# Substitutions in a minibinder against a DUF695 domain-containing protein

The target was a DUF695 domain-containing protein from a Chloroflexota bacterium.

Target sequence: MSTWFGISTEFTLKPDYDPAALTAAIAAYNDATTPTAARLVDAETLRVETEGEMGCDTPDRLRAGLADLVERFGDGQPVKVHVISEYDYEGRSYSYWLGPKAAVLVALAQELAWRQETLAAAYNQQIGLLVDTADDAFCATEGW

Starting binder: PPPRINLSPEQADLLWETAASAEHTVEDWDLSPEDRAAIKRIIRKLLRVLREAGVNVDGFKAAN

In silico complex, binder last:
């Protein structure tokens, strides 16, 4: 059983990472998912990028393993991840965020504020609904 | 019935992307049941706007 799936992101590595630990983590990630999915762009940047037919369990491994790589080796900034899935959301591509919860919540709040400004500028009387939704989204957890 | 919300295709895409981003972003978080319910309520507000605009949102977990 196979499925078409793609995942793509690039993030900055923390400045004091252990190179041997990262090399091992990249190899383990690629062995558990797809060949060459994760690779160094340079000493400061890790890219995770793969797309194609894969086993039905592989998409979950790609996503969970990526979250682990970002947690262990990321610089603490939020990381936006792009996904292509043949059946998710009527086959539409989508994005999501990884990183420490506080940083991700800031990124989500900024994204919502930008969209509200865009909608207001582009002729939208529903700005009040978007603001209420944004406030609820970013006040739902401790630390807002 | 209440009036439908008019959204351009661009506005609908922006709301859809926001709902999808939020739902997938918090999917793996270790949240208390209270916090998870609150976040789901917020996503449902976005989906309500989309549904009122005629967008199919049945693919979202929060819509069920």
């Amino acid at each position: 059983m196979s499925t078409w799936f793609g995942i793509s992101t690039e993030f900055t590595l923390k400045p004091d990472y252990d190179p041997a630990a990262l090399t091992a983590a990249i190899a383990a990630y690629n062995d558990a998912t797809t060949p060459t999915a994760a690779r160094l762009v340079d000493a400061e940047t890790l890219r995770v990028e793969t797309e194609g037919e894969m086993g039905c369990d592989t998409p979950d491994r790609l996503r969970a393993g990526l979250a682990d790589l970002v947690e262990r080796f990321g610089d603490g900034q939020p990381v936006k991840v792009h996904v292509i899935s043949e059946y998710d959301y009527e086959g539409r591509s989508y994005s999501y965020w990884l990183g420490p919860k506080a940083a991700v919540l800031v990124a989500l709040a900024q994204e919502l504020a930008w969209r509200q400004e865009t909608l207001a500028a582009a002729y939208n009387q529903q700005i009040g609904l978007l603001v209420d939704t944004a406030d609820d989204a970013f006040c739902a957890t401790e630390g807002w | 019935p209440p009036p439908r919300i008019n959204l351009s295709p661009e506005q609908a895409d922006l709301l859809w992307e926001t709902a999808a981003s939020a739902e997938h972003t918090v999917e793996d978080w270790d949240l208390s049941p209270e916090d998870r319910a609150a976040i789901k309520r917020i996503i449902r507000k976005l989906l309500r706007v989309l549904r009122e605009a005629g967008v199919n949102v049945d693919g979202f977990k929060a819509a069920n």

All structures and binding outcomes here are predictions, with no affinity measurements behind them.

## 1. D13S and L14I

With D13S and L14I in the binder's first helix, predicted binding was reduced. D13 had formed a salt bridge with target R92, and L14 had rested against target W114, R115 and T118. The variant could not be placed reliably, perhaps owing to the lost charge or isoleucine's branching near the backbone.

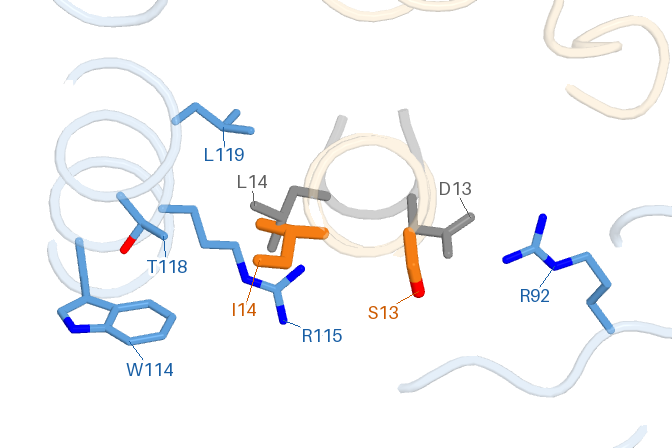
D13S and L14I near target R92, W114, R115 and T118, with old side chains gray, new ones orange and target residues blue. The close-ups each come from a single predicted structure, whose polar contacts are dashed; the text counts only contacts that most of the models share.

## 2. L31E and I42L

L31E and I42L left predicted binding essentially unchanged, so the starting design remained the baseline. Loop position 31 made no lasting target contact in either form. In the second helix, position 42 traded target T133 and A137 for L112 as the binder shifted, apparently an even exchange.

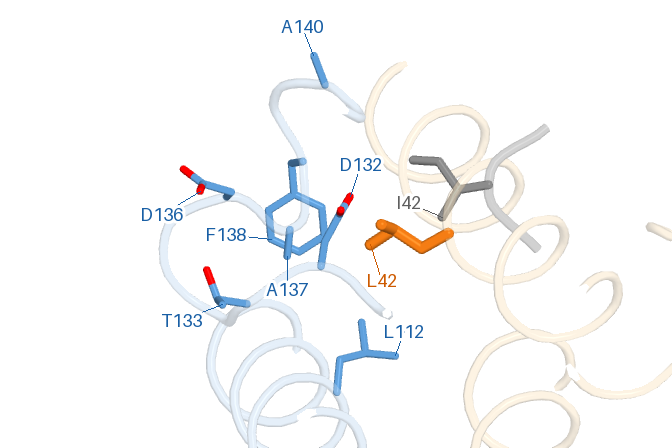
I42L with target L112, T133 and A137.

## 3. Q11I, L15A and A20V

The variant carrying Q11I, L15A and A20V was predicted to bind worse. Along the first helix, Q11 had touched target L119, L15 target L119 and L130, and A20 target Y89. No dependable complex emerged. Trimming L15 may have cost hydrophobic contact, but its effect was not isolated.

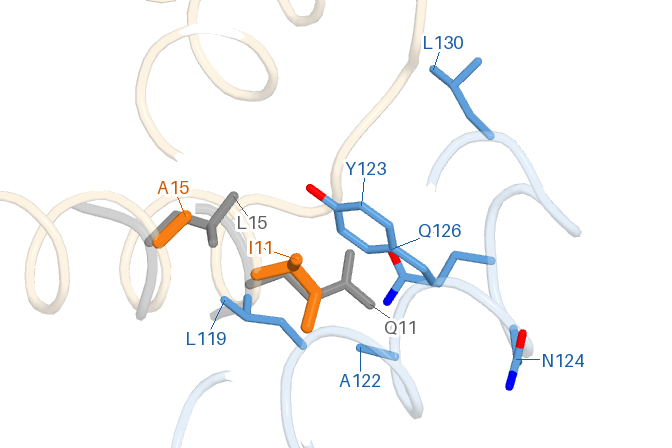
Q11I and L15A near target L119 and L130.

## 4. E23D

E23D alone reduced predicted binding. E23, in the first helix, had hydrogen-bonded to target Y89, whereas the variant's placement was uncertain. Aspartate keeps the charge but is shorter and less suited to helices, and either difference could have mattered.

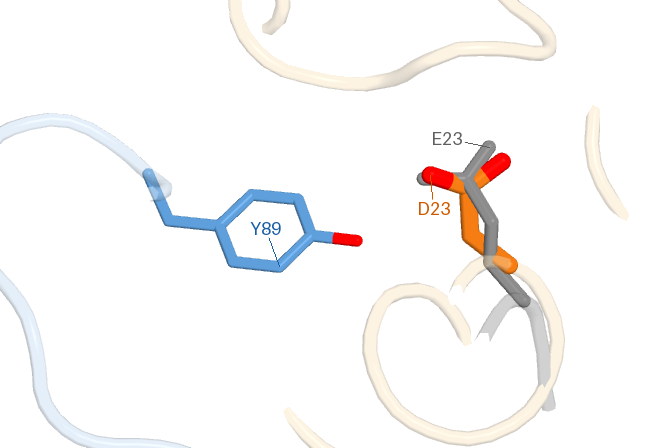
E23D beside target Y89, with the variant laid onto the earlier pose.

## 5. E17D, H24N and R48F

Predicted binding improved with E17D, H24N and R48F, giving a new baseline. The binder shifted, and where E17 had only grazed the target, D17 formed a salt bridge with target K80 and hydrogen bonds to the backbone and side chain of target S95. N24 kept histidine's hydrogen bond to target Y89 and its contact with Y94, while F48 brushed target Q126. The short carboxylate's fit against the target's strands was a plausible, though not isolated, cause.

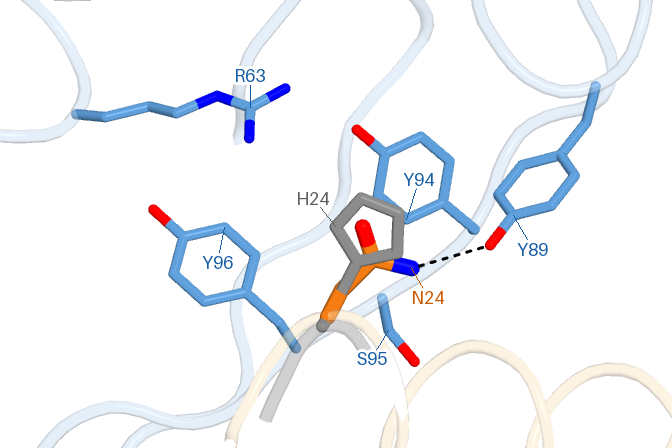
H24N among target Y89, Y94, S95 and Y96.

## 6. I42V and G59A

Adding I42V and G59A improved predicted binding, and both were kept. I42 had no stable contact in the shifted baseline, but V42 met target L112. In the C-terminal loop, G59 had skimmed target Y89, whereas A59 settled against Y89 and E90. Either small nonpolar contact may have helped.

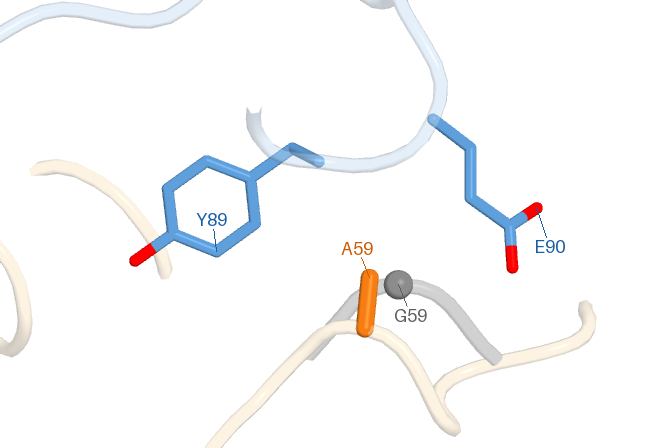
G59A beside target Y89 and E90.

## 7. W29D and F60E

With W29D and F60E, the binder was predicted to bind far worse. W29 had covered target K101, V104 and L105, and F60 had leaned on target Y89. The variant found no reliable position, possibly because carboxylates were poor replacements for these loop aromatics on largely nonpolar surfaces.

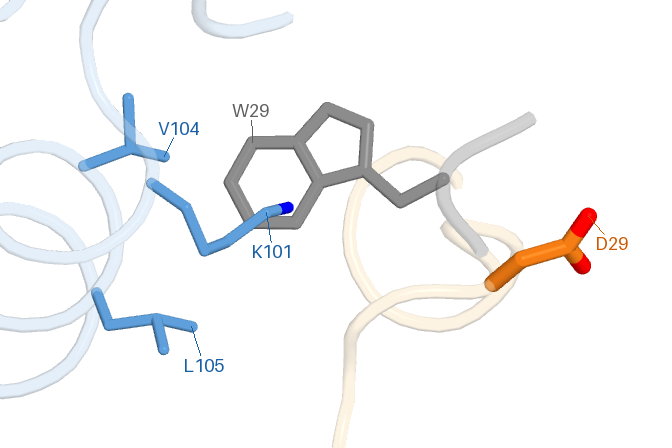
W29D near target K101, V104 and L105.

## 8. S21T, W29D and N56H

S21T, W29D and N56H greatly reduced predicted binding. T21 pressed on target S95 more firmly than serine had, but D29 kept only a trace of tryptophan's contacts, at target V104, and H56 lost a faint touch on target E90. The binder moved, and D17 lost its salt bridge to target K80 and a hydrogen bond to S95. W29D, shared with variant 7, was a likely contributor.

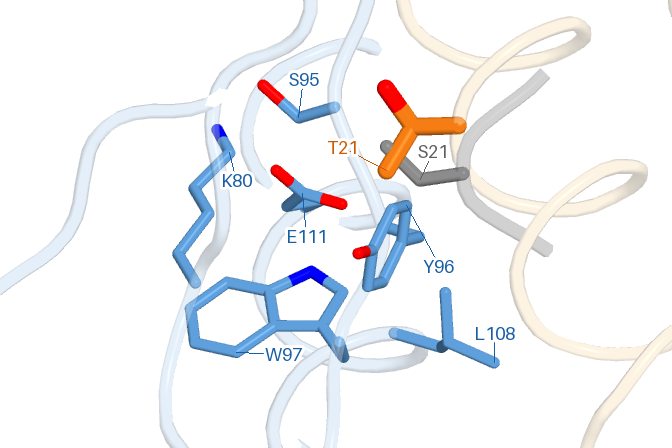
S21T among target K80, S95, W97 and E111.

## 9. P3V, T25Y and L47F

Predicted binding fell sharply with P3V, T25Y and L47F. Only T25 had steadily engaged the target, lying against W97 and hydrogen-bonding to its backbone. Tyrosine may have been too bulky there, although no trustworthy complex was available to show this.

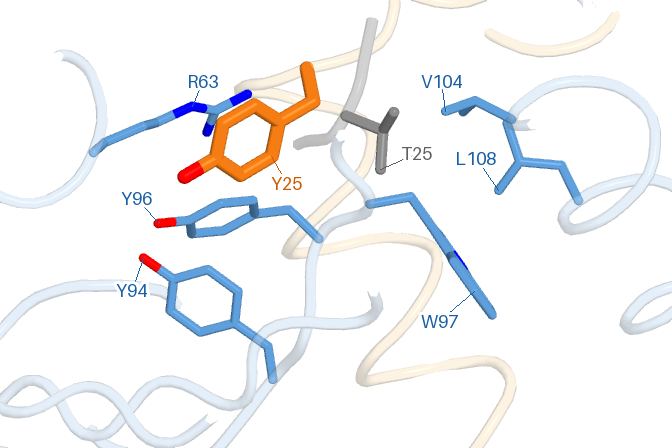
T25Y near target Y96, W97 and L108, with the variant laid onto the earlier pose.

## 10. L46N

The single substitution L46N was predicted to make binding far worse. From the second helix, L46 had contacted target L112 and L119, and the variant had no well-defined placement. A polar amide probably suited these leucines poorly, and may also have destabilized the binder's helix.

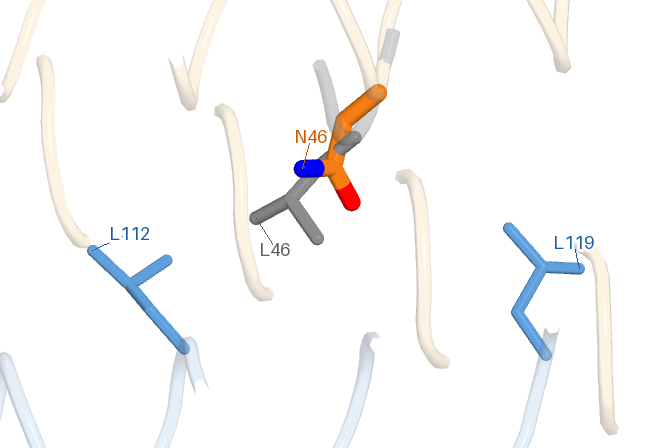
L46N with target L112 and L119.

## 11. L15I

L15I reduced predicted binding. Position 15 kept target R115 and exchanged T118 for L119. Elsewhere, binder I5 and V49 lost target A122, and binder L46 lost target L119. Moving the side chain's branch point seemed enough to disturb packing along this target helix.

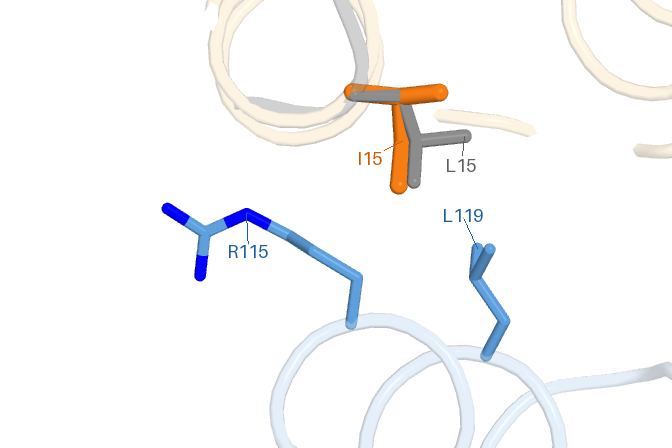
L15I near target R115 and L119, with the old binder laid onto the new pose.

## 12. P3D, W29M and K45R

The combination of P3D, W29M and K45R was predicted to bind worse. M29 retained tryptophan's partners, D3 came just within reach of target L129, and R45 met target D136, where lysine had skimmed Y123. Binder L46 and V49, however, lost target L119 and A122, respectively. Those losses or the missing aromatic ring could have been responsible.

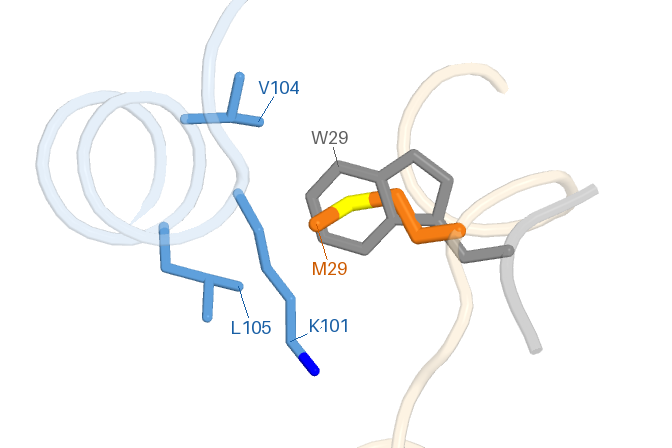
W29M against target K101, V104 and L105.

## 13. R44M

Predicted binding was reduced by R44M. Both side chains reached target W144 from the second helix, so the local contact did not explain the result. Farther away, binder I5 lost target A122, L46 lost target L119, and L15 moved from target T118 to L119, suggesting an indirect effect.

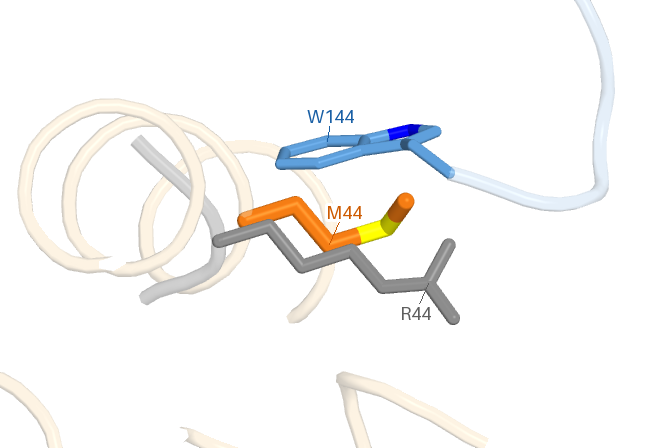
R44M beside target W144.

## 14. P3I, T18P and S21I

P3I, T18P and S21I produced a large drop in predicted binding. T18 had nestled among target E111, L112 and R115, hydrogen-bonding to R115, while S21 made only light contacts and P3 no steady ones. The variant could not be positioned with any certainty. Proline may have disrupted the first helix, and isoleucine may have crowded the interface.

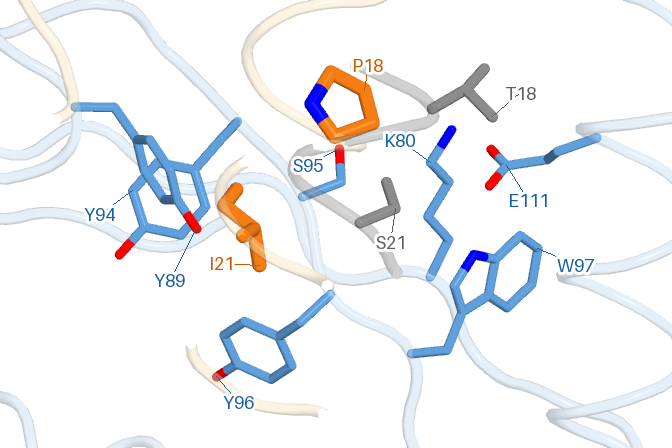
T18P and S21I near target S95, W97 and E111, with the variant laid onto the earlier pose.

## 15. E23Q

The E23Q variant was predicted to bind far worse. The hydrogen bond to target Y89 faded to a glancing contact, binder N24 lost its packing with target Y94, and binder T25 let go of target W97. New contacts, including binder W16 to the backbone of target S93, evidently did not compensate. Together with E23D, this suggested that both charge and length mattered.

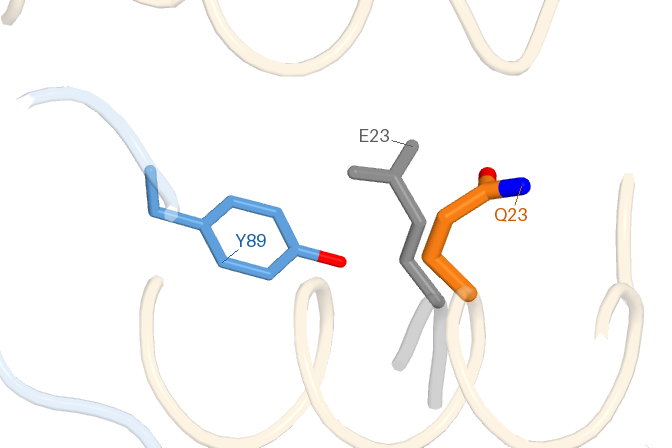
E23Q beside target Y89.

## 16. L7Y and E52Y

With L7Y and E52Y, predicted binding was greatly reduced. Loop residue L7 had grazed target T118, and Y7 lay against L119, while Y52 lost glutamate's faint contact with target Q126. Binder L15 lost target T118 and V49 lost target A122, so the added bulk may have displaced existing packing.

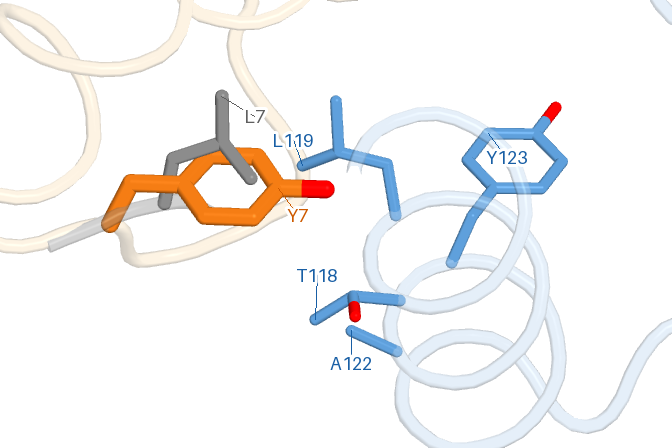
L7Y near target T118, L119, A122 and Y123.

## 17. F60K

F60K improved predicted binding and entered the baseline. Ring packing against target Y89 gave way to a hydrogen bond between the two residues' backbones. Binder W16 bonded to the backbone of target S93, and binder K61 met target D88, though near the like-charged R63. Binder A20 lost its packing with Y89, and E23 its hydrogen bond. The gain may have reflected loop rearrangement more than the lysine side chain itself.

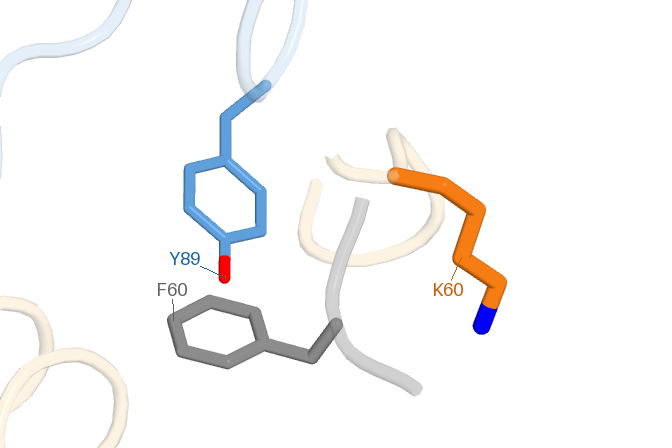
F60K beside target Y89, with the old binder laid onto the new pose.

## 18. S8T, W29Y and K60F

The variant with S8T, W29Y and the reversion K60F was predicted to bind better, and became the baseline. Y29 kept target K101 and V104, gave up L105 and hydrogen-bonded to the backbone of target G99. F60 returned to packing against target Y89, and position 8 still made no lasting contact. As the binder shifted, T18 gained a hydrogen bond to target E111, while backbone bonds to target R63 and R115 were lost. Tyrosine's ring and hydroxyl plausibly helped, but no substitution was isolated.

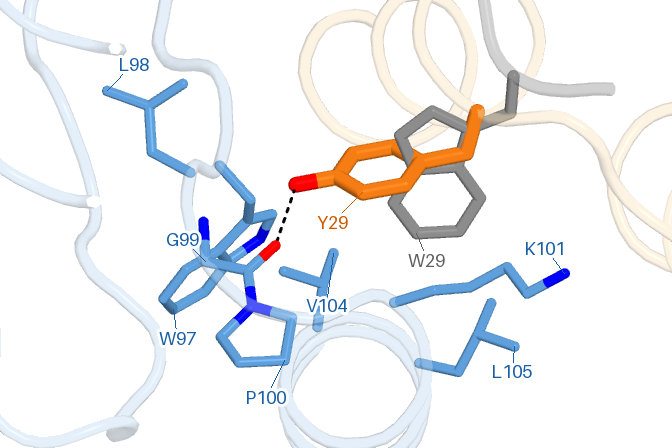
W29Y among target G99, K101, V104 and L105.

## Final design and what the predictions favored

Variant 18 was the best overall and was predicted to bind far better than the start. It carried S8T, E17D, H24N, W29Y, I42V, R48F and G59A.

Final binder: PPPRINLTPEQADLLWDTAASAENTVEDYDLSPEDRAAIKRVIRKLLFVLREAGVNVDAFKAAN

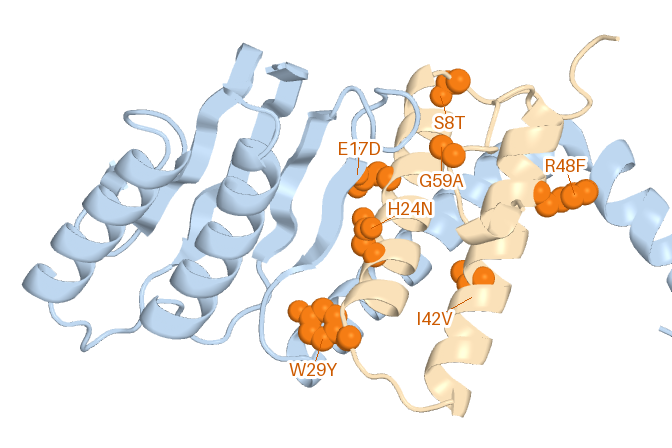
The final complex, with the target pale blue, the binder pale orange and side chains that differ from the start as orange spheres.

Facing the target's strands and adjoining loop, the predictions favored a binder helix with well-placed polar groups: D13 at target R92, D17 at K80 and S95, N24 at the S95 backbone, and glutamate specifically at position 23, beside Y89. Binder W16, A20, A59 and F60 supplied nonpolar packing around target Y89, although lysine also served at position 60.

Along the target's helix, they favored an aromatic residue at binder position 29, near target K101 and V104, and a small hydrogen-bonding T18 at target E111 and R115. Aliphatic L14, L15, V42 and V49 covered the target stretch from L112 to L119. Leucine was strongly preferred to asparagine at binder position 46, despite lacking a steady contact in the final complex.

The predictions argued directly against E23D, E23Q, L15I, R44M and L46N. With less certainty, because these came in combinations, they also disfavored aspartate at binder position 29, proline within the first helix, and bulky tyrosines at positions 7, 25 and 52.